The target is a peptidase inhibitor I78 family protein from an unclassified alphaproteobacterium, possibly a single domain of it. Its site combines an exposed strand with neighboring helices and loops that carry many charged side chains.

Target sequence: MAGSDMPESSMPGSDVDESDMSMGEEAAADEAAAGCQAAADALGVWIGKSYEEAKGDIEAGEGVAMIRVIRPDQAVTQDFRPDRLNVELDAEDNVTRIYCG

Starting minibinder, 93 residues: SYEVREGGYRVSIVRRKGRSLLVIEDPNDVVEYLNLKSPSAAVVFKENFPGYREAVLMRLILRAIEANKKYLKDPLERKQLKEIYDFVKENLQ

Every structure and binding outcome here is computed, and none comes from an experiment. In the starting model, the binder's fourth strand pairs with target I67 and V69, while its first helix lies near target A28 and R81. Mutations are always in the binder, and target residues are labelled as such. Each trial is compared with the baseline, the best design so far.

Q: What does S40G+V44N do in the first helix?

A: Computed binding goes down sharply. In the baseline, S40 hydrogen-bonds to the backbone of target A28, and V44 rests against target A65, M66 and D83. The variant cannot be placed reliably. Glycine may loosen the helix, and asparagine may suit the partly nonpolar patch poorly, but their effects cannot be separated.

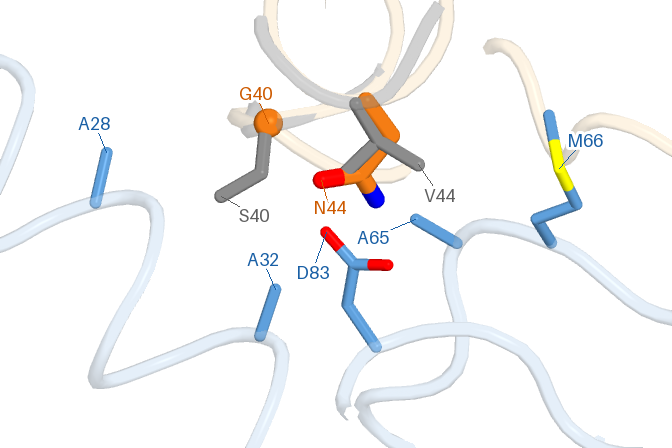
S40G+V44N overlaid on the baseline pose near target A28, A65, M66 and D83, with old side chains gray, new ones orange and target residues blue. In every panel, a dashed line is a polar contact in that particular model; a bond that most other predictions lack is treated as absent in the text.

Q: How does K17I+P50A fare?

A: It ranks far lower. Loop residue K17 forms a salt bridge with target D57 and touches target G56 and A60, while P50 in the first helix only grazes target R81. No dependable pose emerges for the variant. Isoleucine cannot form the salt bridge, a plausible cost, though replacing proline could also alter the helix.

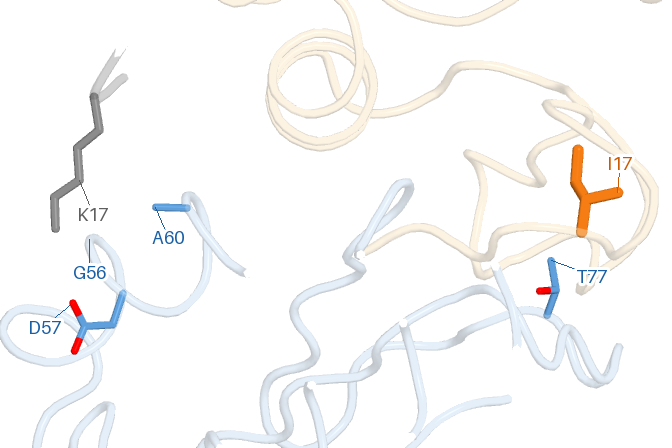
K17I overlaid on the baseline pose beside target G56, D57 and A60.

Q: What follows from V43A in the first helix?

A: The mutation is predicted to be deleterious. Valine and alanine both make only glancing contact with target E25, so the contacts do not explain the drop.

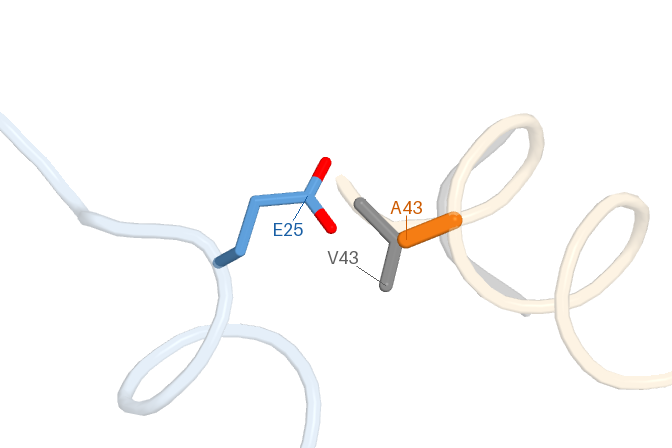
V43A beside target E25.

Q: What happens when E47R reverses a charge on that helix?

A: Computed binding goes up, and E47R enters the baseline. Arginine keeps the hydrogen bond from its backbone to target R81, and adds packing against target A29 and a salt bridge with target D83. A long, positive side chain probably suits this acidic neighborhood better than glutamate does.

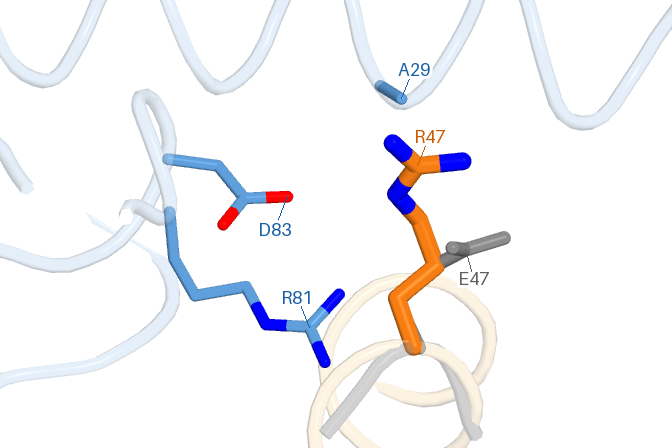
E47R with target A29, R81 and D83.

Q: Where does E32R+R47K rank?

A: Far below the baseline. E32, on the fourth strand, lies against target R68, and arginine there brings positive charges together. K47 keeps the contacts with target A29 and R81 but lacks the salt bridge to target D83, perhaps because lysine is shorter. Either change could contribute.

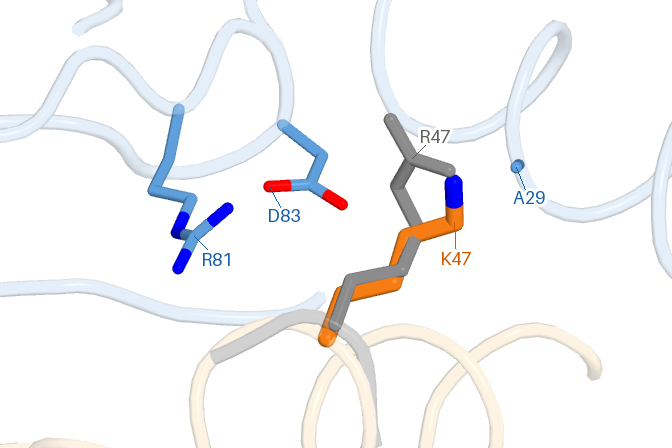
R47K with target A29, R81 and D83.

Q: What is the effect of V30Y on the fourth strand?

A: The design ranks lower. Valine nestles against target R68, Q74 and V76. Tyrosine retains these contacts and adds a hydrogen bond to target R68, so lost contacts are not the explanation. The ring may fit less comfortably than compact, strand-favoring valine.

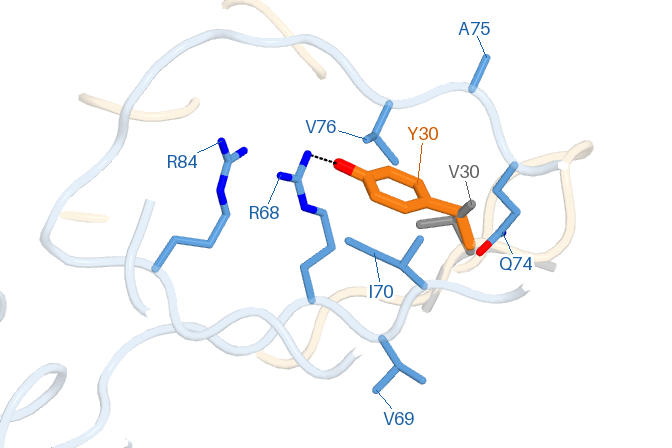
V30Y among target R68, Q74 and V76.

Q: How does the first helix respond to V43A+G51S?

A: The pair is predicted to be beneficial, and both mutations are carried forward. A43 touches target E25 and A28, as valine does in this baseline. G51 has no lasting contact, whereas S51 hydrogen-bonds to target D79, although R47 loses its backbone bond to target R81. Serine is the likelier source of the gain, since V43A alone ranks lower, but that comparison predates E47R.

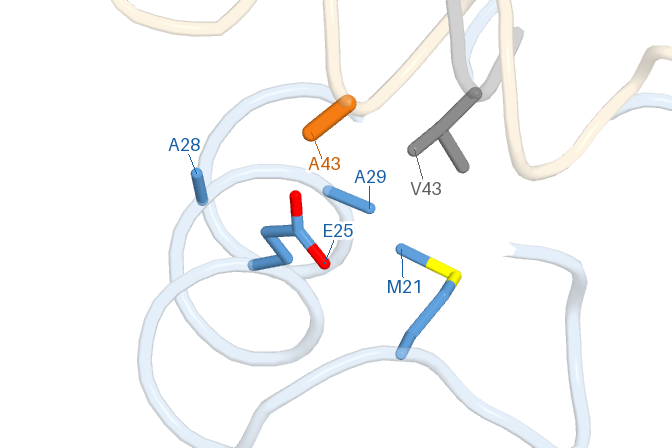
V43A near target M21, E25, A28 and A29.

Q: What comes of D29Y+A43N?

A: Computed binding falls steeply. D29, on the fourth strand, uses its backbone to bond with target Q74, and A43 sits against target E25 and A28. The variant's placement is too uncertain to read new contacts. Asparagine favors helices less than alanine does, but the bulky tyrosine could equally be responsible.

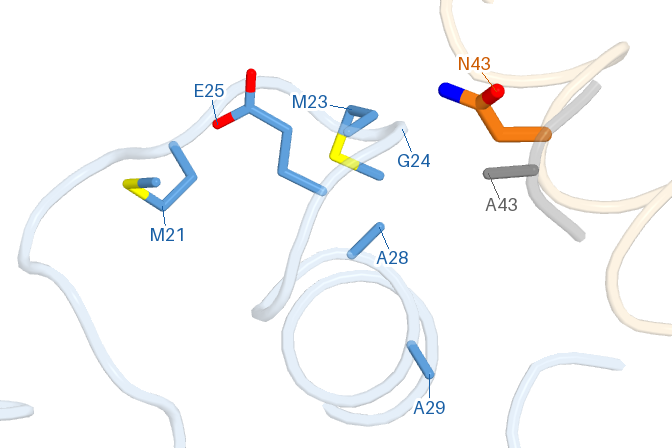
A43N near target E25, A28 and A29.

Q: What does Y33S do in the middle of the fourth strand?

A: It ranks higher and becomes the baseline. Serine preserves the backbone pairing with target I67 while giving up the ring's packing against target I67 and V69. S40 also stops packing against target A28. These losses do not explain a gain, but they suggest that the backbone matters more here than the ring.

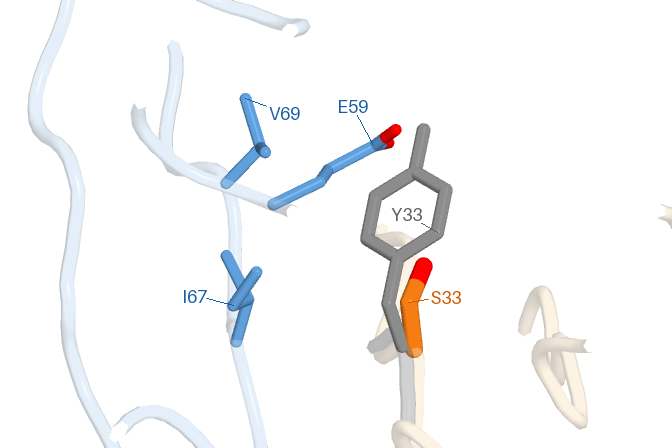
Y33S beside target E59, I67 and V69.

Q: How does R47E+N48V compare with the baseline?

A: It is predicted to be strongly deleterious. By now R47 touches target M21 and A29 and forms a salt bridge with target D30, while its helix neighbor N48 hydrogen-bonds to target R81 and D83. The variant has no trustworthy pose. Glutamate would face an acidic surface, and valine's side chain cannot hydrogen-bond. The starting design does dock with E47, so the charge reversal may be only part of the cause.

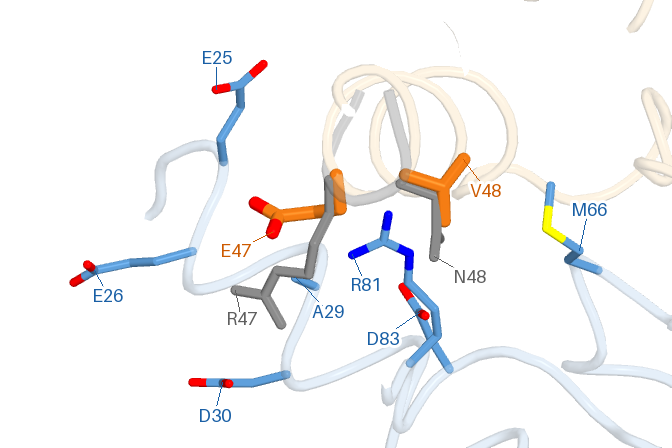
R47E+N48V with target A29, D30, R81 and D83.

Q: What happens with V30H+V31F on the fourth strand?

A: The variant ranks much lower. H30 keeps contact with target Q74 and V76, loses target R68, and both touches target A75 and bonds to its backbone. F31 maintains the backbone pairing with target V69 and adds packing there, while R16 gains packing against target E59. Larger rings may disturb the strand's fit, consistent with V30Y, though neither mutation is tested alone.

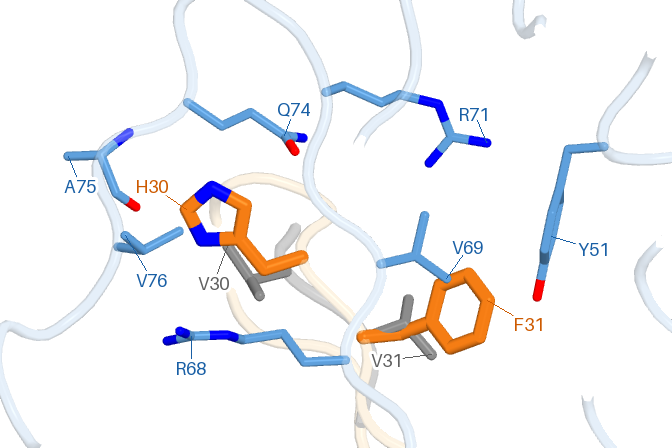
V30H+V31F near target R68, V69, Q74, A75 and V76.

Q: What does removing a charge with E32L do?

A: Computed binding goes down. Glutamate lies against target R68 and forms a salt bridge with target R84. Leucine touches target M66 and R68 but cannot make that bridge, and added contacts from V44, R47 and N48 do not compensate. Together with the E32R variant, this suggests that the target's arginines favor an acidic partner.

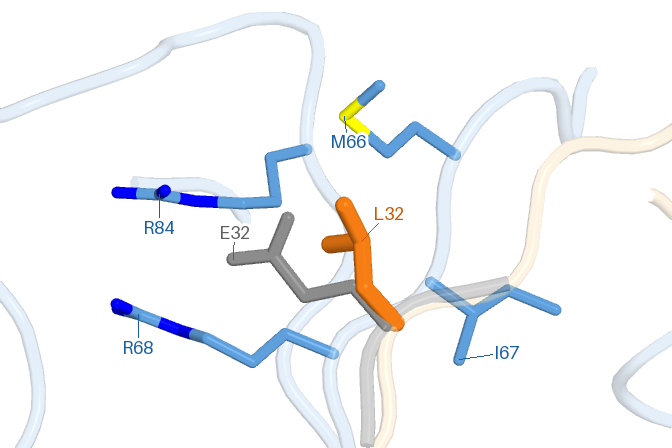
E32L among target M66, R68 and R84.

Q: How does A43W+S51Q fare in the first helix?

A: It drops far down the ranking. Where alanine touches target E25 and A28, tryptophan lies against target A28, A29 and A32. Q51 exchanges serine's hydrogen bond to target D79 for one to target R84, and V44 gains contact with target A65. The larger side chains may seat the helix less well, with either or both at fault.

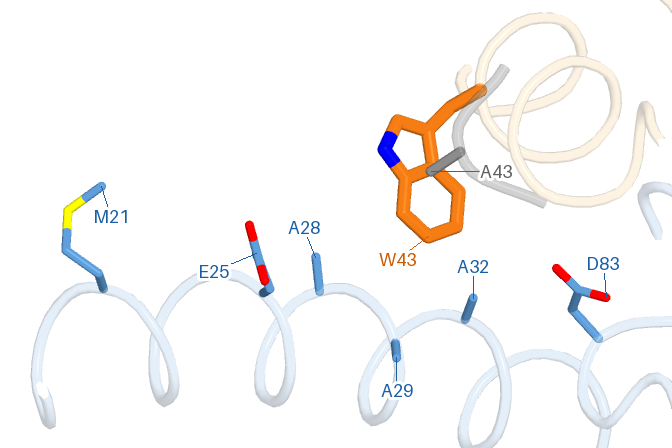
A43W near target E25, A28, A29 and A32.

Q: What is the result of S40A+L81A?

A: Computed binding rises, and both mutations join the baseline. A40 packs against target A28 in place of serine's hydrogen bond to that residue's backbone. Position 81, in the binder's third helix, has no persistent target contact before or after. Elsewhere, E32 gains contact with target M66 and a salt bridge with target R81, K46 reaches target M21, and V44 leaves target M66. Alanine may steady the first helix and suit the nonpolar spot, but an indirect effect of L81A is also possible.

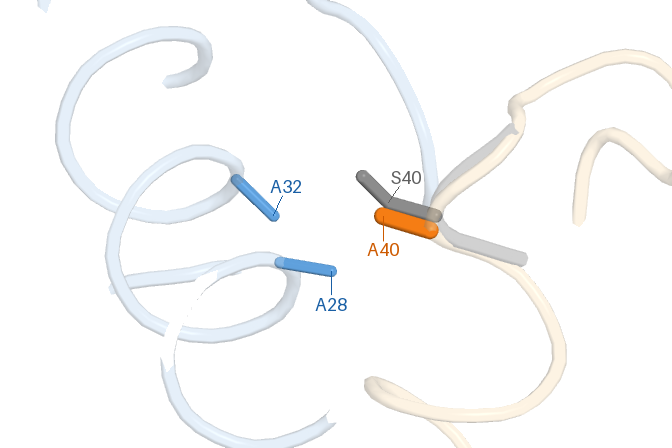
S40A beside target A28 and A32.

Q: Where does S33V+S38V rank?

A: Lower than the baseline. V33 keeps the backbone pairing with target I67, and loop residue 38 still touches target A65. Elsewhere, N28, L34 and V44 gain contacts, but E32 loses target M66 and its salt bridge to target R81, and N35 loses its hydrogen bond to the backbone of target V64. One or both valines may shift the strand's seating.

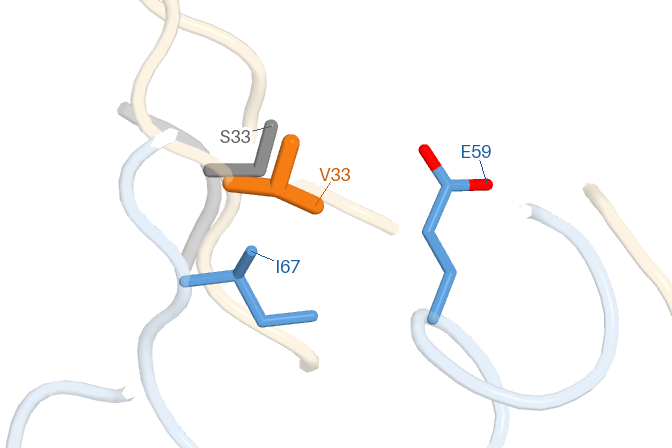
S33V beside target E59 and I67.

Q: What does D29H do on the fourth strand?

A: It is predicted to be neutral, and the baseline keeps D29. Both residues hydrogen-bond to target Q74 through their backbone, which probably explains why this swap matters little.

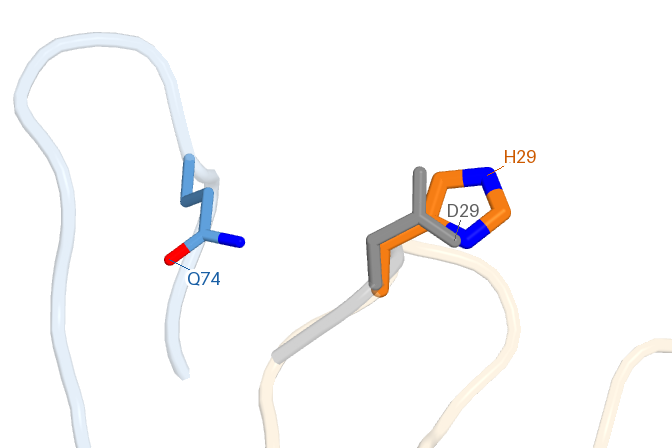
D29H beside target Q74.

Q: What follows from L21R on the third strand?

A: Computed binding is essentially unchanged, so L21 stays. Arginine rests against target E59 as leucine does, without forming a salt bridge. L34 gains contact with target A65, while K17 loses target G56 and D57 and E32 loses target M66. Placing opposite charges near each other brings no net predicted benefit here.

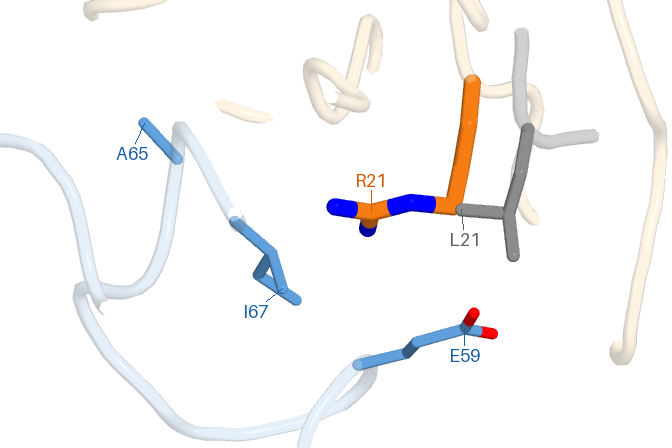
L21R near target E59, A65 and I67.

The best design overall carries Y33S+S40A+V43A+E47R+G51S+L81A. It ranks far above the start, and its interface is predicted with confidence.

Final sequence: SYEVREGGYRVSIVRRKGRSLLVIEDPNDVVESLNLKSPAAAAVFKRNFPSYREAVLMRLILRAIEANKKYLKDPLERKQAKEIYDFVKENLQ

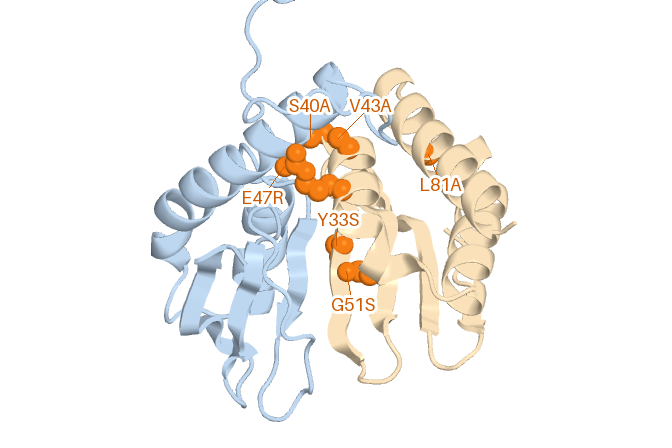
The final complex, with the target pale blue, the binder pale orange and side chains that differ from the start as orange spheres.

The predictions favor a binder whose fourth strand pairs through the backbones of positions 31, 33 and 35 with target V69, I67 and A65. Along that strand, they prefer compact valine at 30, glutamate at 32 facing target R68, R81 and R84, and small serine at 33. To one side, R16 and K17 supply positive partners for target E59 and D57.

On the first helix, the clearest preference is arginine over glutamate at 47, which ends up paired with target D30. Evidence from paired mutations also supports alanine at 40 and 43 against the target's helix, valine at 44, and small hydrogen-bonding side chains at 48 and 51, although the bond from S51 to target D79 is absent from the final model.

The predictions disfavor rings at 30 and a positive or nonpolar residue at 32. Less certainly, they argue against tryptophan or asparagine at 43 and nonpolar replacements for K17 or N48. Across this site, they tend to reward matched charges and modest side-chain size more than added contacts.